Reading a nanobody interface on a tetratricopeptide repeat protein

The target was a tetratricopeptide repeat protein from Flavobacteriales, possibly a single domain of it, and the binder was a nanobody. Every structure described here, and every gain, loss or lack of effect, was estimated by computation rather than measured.

Target sequence: MQDVENLFLEVGKAIDERDLSGAKDLLEEILSIDPGYGRAHNHLGWIYETKIKDFERAKRHYELAIKFCKGTYPVAYVNYGYLLIEFGQLEEAEKVIDEGLKVKGADKATLYYQKGKIAEHRQNYVEALKTYQQSQKMNFNKDFHAMLLNEIERVQSKMSFWDKLRVKF

Starting nanobody, numbered sequentially rather than by an antibody scheme: EVQLQESGGGLVQAGGSLRLSCAASGSIFGFYRMGWYRQAPGKQREVVAVIEVGDITEYVDSVKGRFTISRDNAKNTVYLQMNSLKPEDTAVYYCNVLRMTGRLTSEWGKGTLVTVSS

Predicted starting complex, target first:
């Protein structure tokens, strides 16, 4: 709908201006017109997660974003993956990340980073190291690269003698 | 952080065309939204055109049919093709990228001046 598209342009502007309250109002207006506007669900989930701290609503909106975008919106998978890992829902996170990796235009460096976080949370430090290194090979962002080096160093500091032997051999 | 640099602005006669480019210092792959804004003297900055992941494009009504946004992820560049320019299009044009994965990241270019003469 043409009016919904114009409202969504204004959401982006509001976020750029750090007016997240205004962005939320616009997103709710969009959803009152078109409850199936998947990208609006992603943005509302993000606001609930990061500003309002209503994680159950954030989770539901990310799920709706994936559903209404018919699995084609890679941003929702990354956001949902972060939320699930934060709250220790590792099996669900792994499923979401694996689905996200199949999406055209997926941010594979970030999704592999998330897989590394899951492995680290499970104390599988050999797998975590290998997965972070895979993420780094796919990455073209200098700030993300520096962050990954810190993650790799942290994981290496947690590896046992036997873990270090397994990587070497 | 990604740094953005616009180019392609200048003086053009009404009815003419310009192509703006926005080169990023790093990968634009994975940014949710990239766009062009403009600010005329004494006016608020307004959105002109946006392109999202999946090559979904949106335009403000005043430029529909005249402007085209596109991107080239391999070159880390966003473009704005501006045709049938009008004096009302005179403004400083800014490139913007937005990332909403985890921390909010919004980066702006320094702007490029477009002047459309009668």

The starting design lay across a largely helical surface. Its CDR3 residues L98, M100 and L104 gathered around target I15, with M100 and L104 also reaching W46. The target's acidic D16 met binder R33, Y37, S106 and W108, while its basic R39 paired with E52 and E58 of CDR2. In CDR1, Y32 touched target H43 and V75, and F29 rested on target A106 and D107. Each variant was made from the best design so far, called the reference, and compared with it. All changes were in the binder.

1. R33L, N96S and S106T together gave a far poorer predicted binder, with no reliable pose. In the reference, all three positions faced target D16: R33 formed a salt bridge, S106 donated a hydrogen bond and N96 grazed it. Leucine cannot pair with a carboxylate, so the lost charge is a plausible cause, although the three effects could not be separated.

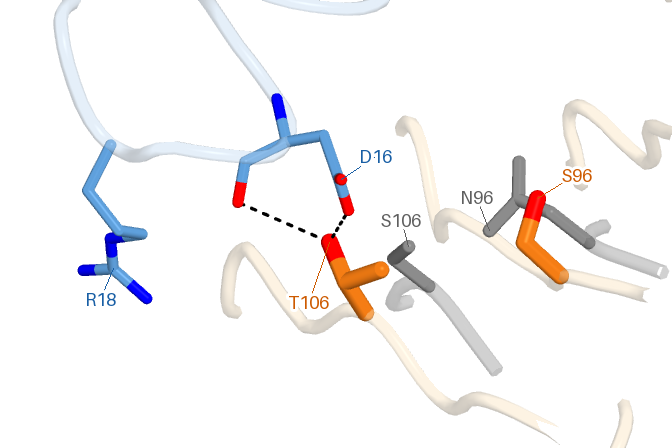
S106T and N96S near target D16 and R18, with old side chains in gray, new ones in orange and target residues in blue. Each close-up shows one of several predicted models, with close polar atoms joined by dashes; the description keeps to bonds found in a majority of the models.

2. With R33H alone, the modelled interface deteriorated and the binder could not be placed with confidence. Arginine had lain against target G12 while pairing with D16. Histidine is shorter and mostly uncharged at neutral pH, which suggests that this site needed reach and a positive charge.

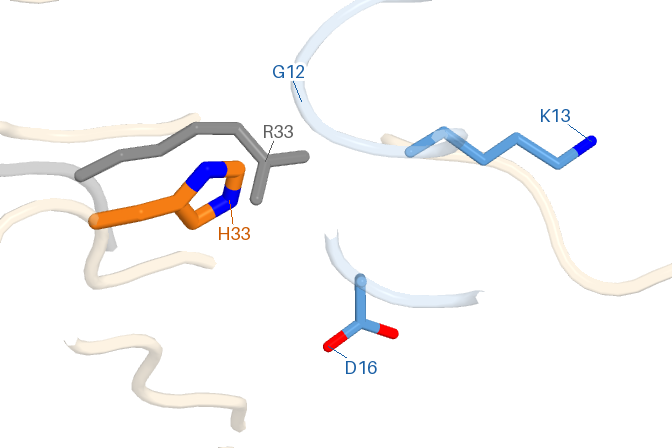
R33H beside target G12, K13 and D16.

3. F29S also made a poorer predicted binder, again without a dependable pose. The phenylalanine ring had covered target A106 and D107. Serine offers little surface, so the loss of that packing probably loosened CDR1.

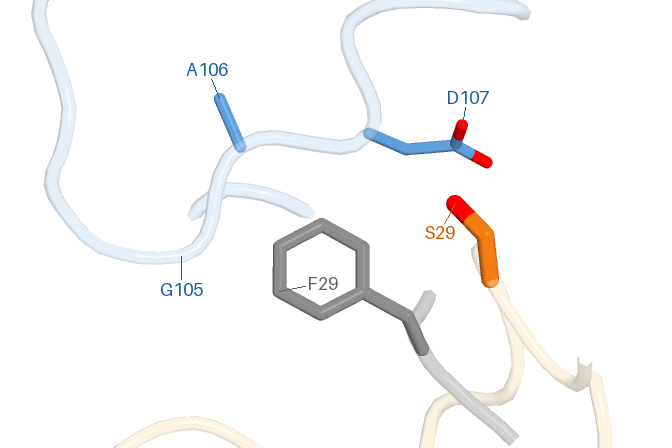
F29S laid onto the reference pose, near target G105, A106 and D107.

4. Y32N improved the modelled interface and became the reference. Tyrosine had hydrogen-bonded to target H43 and leaned on both H43 and V75, whereas asparagine kept only the V75 contact. Elsewhere, binder D61 gained a hydrogen bond to target N6. The smaller side chain may have let the nanobody settle differently, since the local contacts alone did not explain the gain.

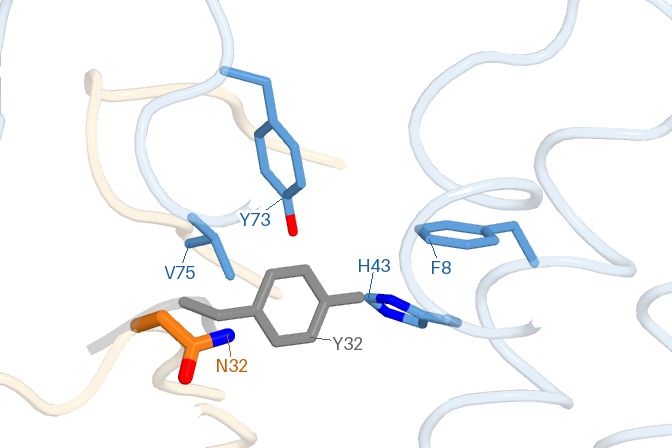
Y32N among target F8, H43, Y73 and V75.

5. The modelled interface deteriorated sharply with M100P, and no credible pose remained. Methionine had nestled against target I15, H43 and W46, with its backbone hydrogen-bonded to W46. Proline lacks that long, flexible side chain and constrains the backbone, so both the packing and the shape of the loop may have suffered.

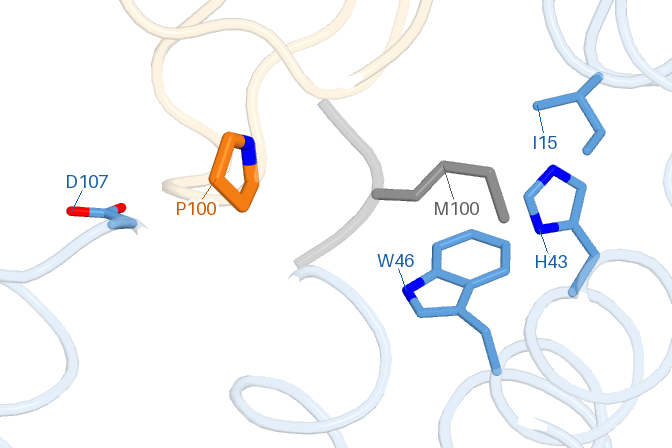
M100P laid onto the reference pose, near target I15, H43 and W46.

6. M100N was likewise a much poorer predicted binder, with its placement uncertain. Asparagine leaves the backbone freer than proline does, but it is short and polar. The likely problem was therefore the loss of nonpolar side-chain contact with target I15, H43 and W46.

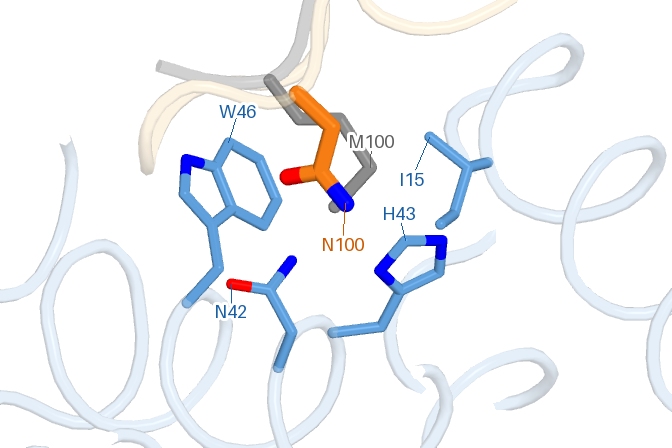
M100N laid onto the reference pose, with target I15, N42, H43 and W46.

7. R103S produced a better predicted binder and was carried forward. Neither arginine nor serine at this CDR3 position made a lasting contact with the target, so contacts did not account for the result. An effect on the loop's conformation or charge was possible.

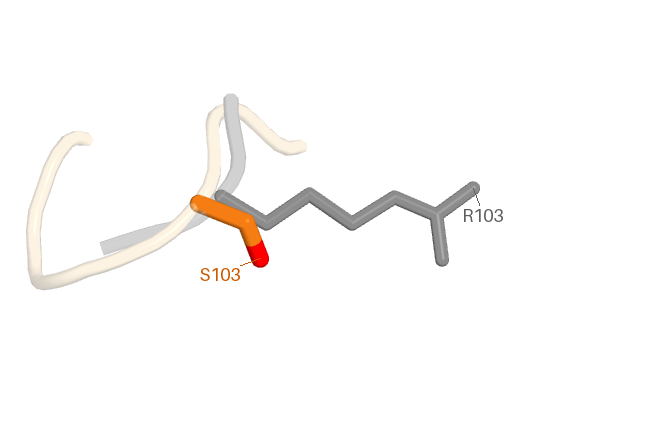
R103S, with no target residue close enough to be drawn.

8. M100I caused the modelled interface to deteriorate. Isoleucine still touched target H43 and W46 but missed I15, and the backbone hydrogen bond went to target N79 instead of W46. The setback was smaller than those from proline and asparagine. Nonpolar character apparently supplied part of what the site needed, and methionine's longer, unbranched chain the rest.

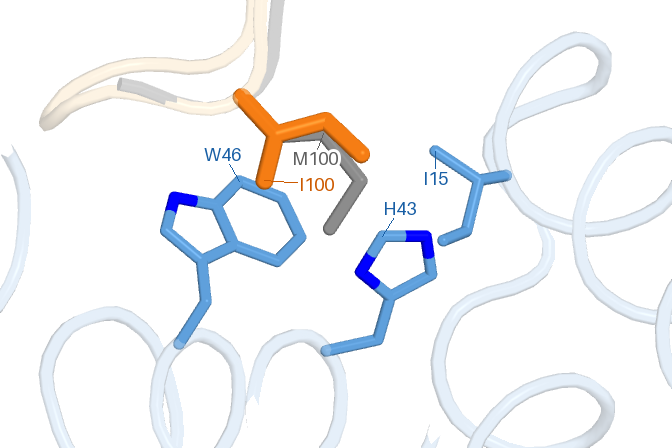
M100I against target I15, H43 and W46.

9. F29Y left the modelled interface essentially unchanged, and the reference kept phenylalanine. Tyrosine stayed on target D107 and added a hydrogen bond to the backbone of K108, but gave up A106. Binder V53 also lost touch with target G105. Taken with the serine result, this suggested that the ring mattered and that a hydroxyl brought no net benefit.

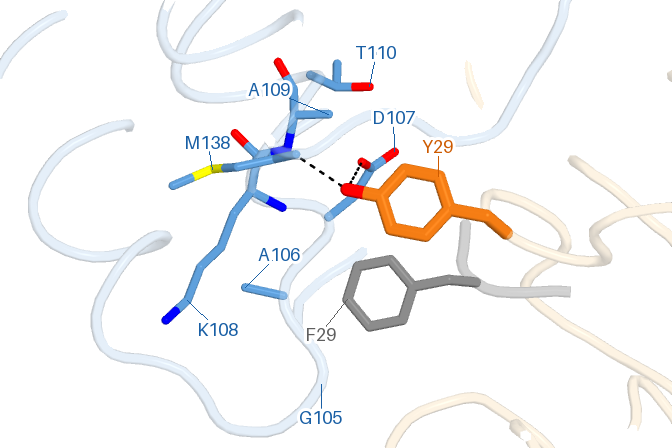
F29Y near target A106, D107 and K108.

10. Combining R33S, Y59A and R99E yielded a far poorer predicted binder that had no trustworthy pose. Y59 had only brushed target N6 and L9, and R99 had only brushed D107 and N141. R33S removed the salt bridge to target D16, while R99E put an acid near the acidic D107. The result agreed with the earlier changes at position 33 but could not be assigned to any one of the three.

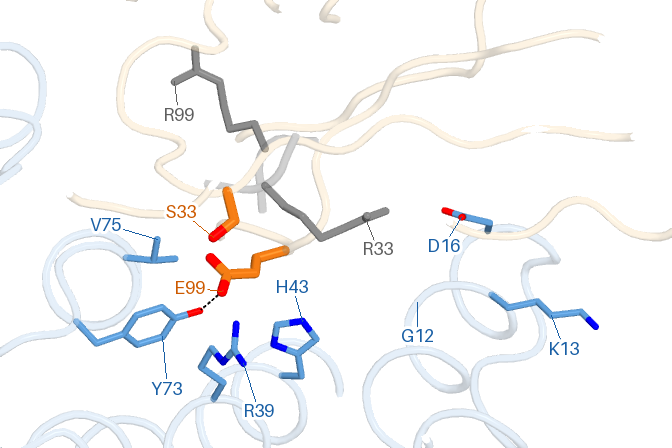
R33S and R99E, with target residues including G12, D16, R39 and H43.

11. R99T on its own was a poorer predicted binder. Arginine's marginal contacts with target D107 and N141 disappeared, and threonine made no stable ones. Such faint contacts explained little, and a short, branched residue may simply have suited the loop less well.

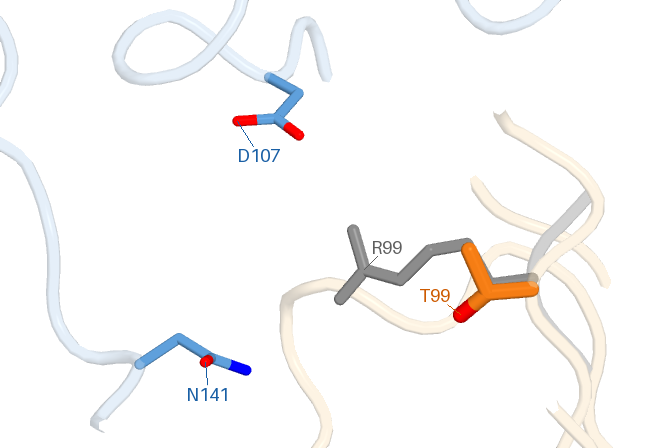
R99T with target D107 and N141.

12. The modelled interface deteriorated with S103L. Like serine, leucine had no persistent partner on the target, but neighbouring loops adjusted: binder S27 gained contact with target N141, and binder V53 exchanged target G105 for V75. Serine had now outperformed both arginine and leucine, hinting that a small residue favored a useful CDR3 shape.

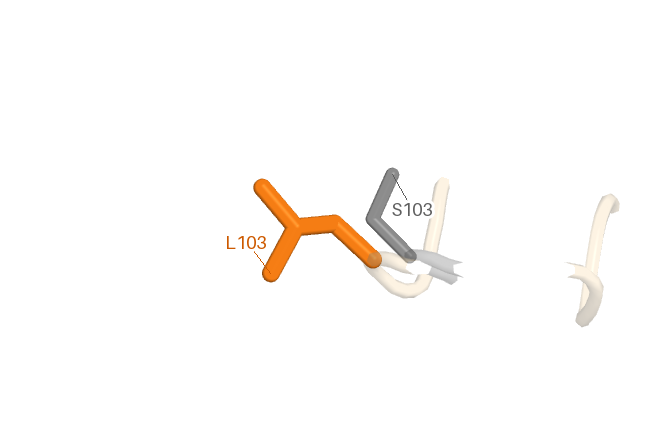
S103L, with no target residue within drawing range.

13. S106I improved the modelled interface, giving a new reference. By this stage the serine only skimmed target D16 and R18, whereas isoleucine packed against both. Charged residues have nonpolar carbons along their side chains, and the larger isoleucine probably benefited from covering them.

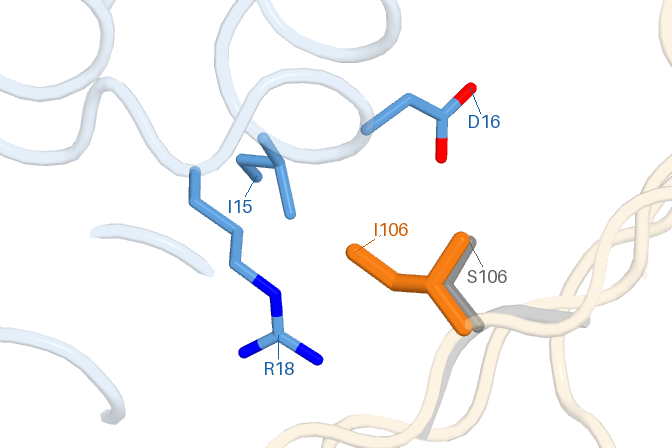
S106I beside target I15, D16 and R18.

14. L104N made a markedly poorer predicted binder. Leucine had fitted among target I15, R18 and W46. Asparagine kept W46 and hydrogen-bonded to R18, but lost I15. The two residues are similar in size, so the result suggested that a new hydrogen bond could not replace nonpolar packing in this patch.

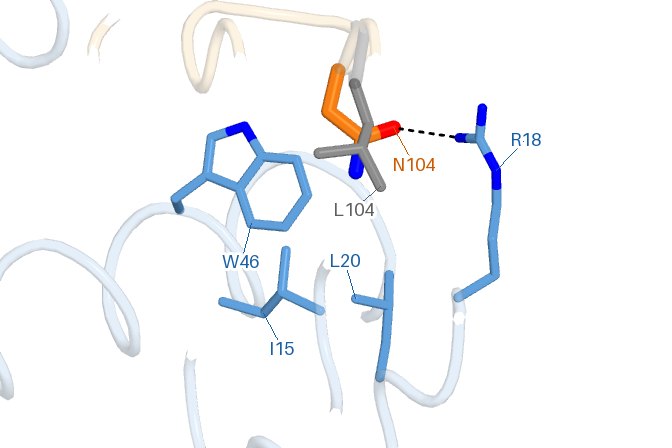
L104N among target I15, R18, L20 and W46.

15. With I56P, M100E and I106S, the modelled interface deteriorated severely and the pose shifted. P56 lost isoleucine's contact with target R39, and S106 traded packing on target D16 and R18 for a hydrogen bond to D16. E100 left target I15 and W46, kept H43, touched V75, and formed a salt bridge with R39 and hydrogen bonds with Y73 and N79. Binder R33 abandoned target G12 and D16 for E5, ending up against the like-charged R39, and binder S27 lost target F140. The new polar contacts apparently did not compensate for the original arrangement, though no single change could be blamed.

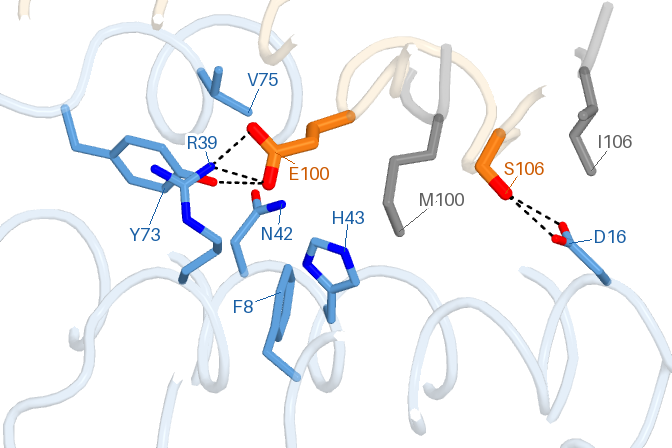
M100E and I106S, with target residues including D16, R39, H43, Y73 and V75.

16. E52R, N96Q and L98P together were a much poorer predicted binder, for which no convincing pose emerged. In the reference, E52 formed a salt bridge with target R39, N96 hydrogen-bonded to D16 and L98 rested on I15. Placing arginine opposite arginine, lengthening the amide and putting proline into CDR3 could each have done harm.

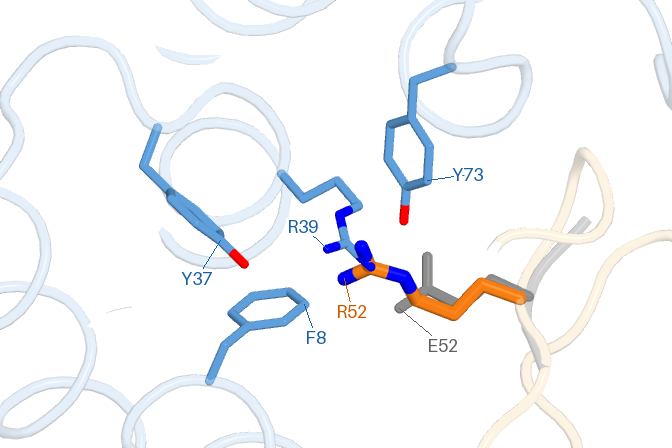
E52R laid onto the reference pose, near target F8, Y37, R39 and Y73.

17. E58D, R99Y and T105Y jointly improved the modelled interface and were kept. Aspartate preserved glutamate's contact with target L9 and its salt bridge to R39, while positions 99 and 105 had no sustained target contact before or after. The visible differences lay in CDR1: the backbones of G26 and S27 gained hydrogen bonds to target D143, and I28 met target M147. In exchange, binder S27, N32 and R33 lost their packing on target F140, V75 and G12, respectively. The benefit seemed indirect and could be credited only to the combination.

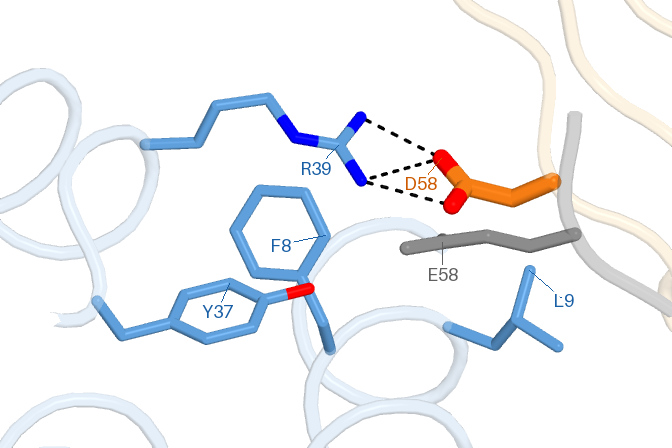
E58D near target F8, L9, Y37 and R39.

The best design overall was variant 17, which carried Y32N, E58D, R99Y, R103S, T105Y and S106I. It was a far better predicted binder than the starting design, and its interface was modelled with confidence. Its F29 now lay against target Y113, F144 and M147.

Final sequence: EVQLQESGGGLVQAGGSLRLSCAASGSIFGFNRMGWYRQAPGKQREVVAVIEVGDITDYVDSVKGRFTISRDNAKNTVYLQMNSLKPEDTAVYYCNVLYMTGSLYIEWGKGTLVTVSS

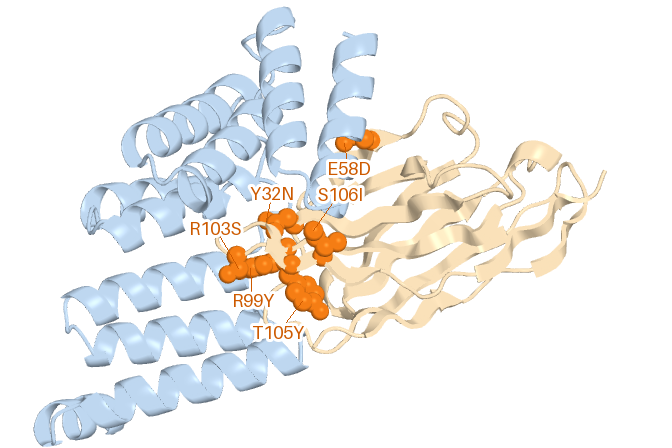
The whole final complex, with the target in pale blue, the binder in pale orange and the side chains that differ from the start as orange spheres.

For this target, the predictions favored nonpolar cover over I15, H43 and W46, supplied by methionine at binder position 100 and leucine at 104, with L98 alongside. They favored arginine at 33 to pair with target D16, and isoleucine at 106 to pack over D16 and R18. Acids at 52 and 58 faced target R39 in the best design, although their individual contributions were not isolated. Position 29 did best with an aromatic ring, position 32 did better with asparagine than with tyrosine, and position 103, away from the target, did best with serine.

The predictions argued against removing the charge at 33, shrinking the ring at 29 to serine, placing polar residues at 100 or 104, introducing proline or isoleucine at 100, and using threonine at 99. New hydrogen bonds and salt bridges did not make up for lost packing around target I15 and W46.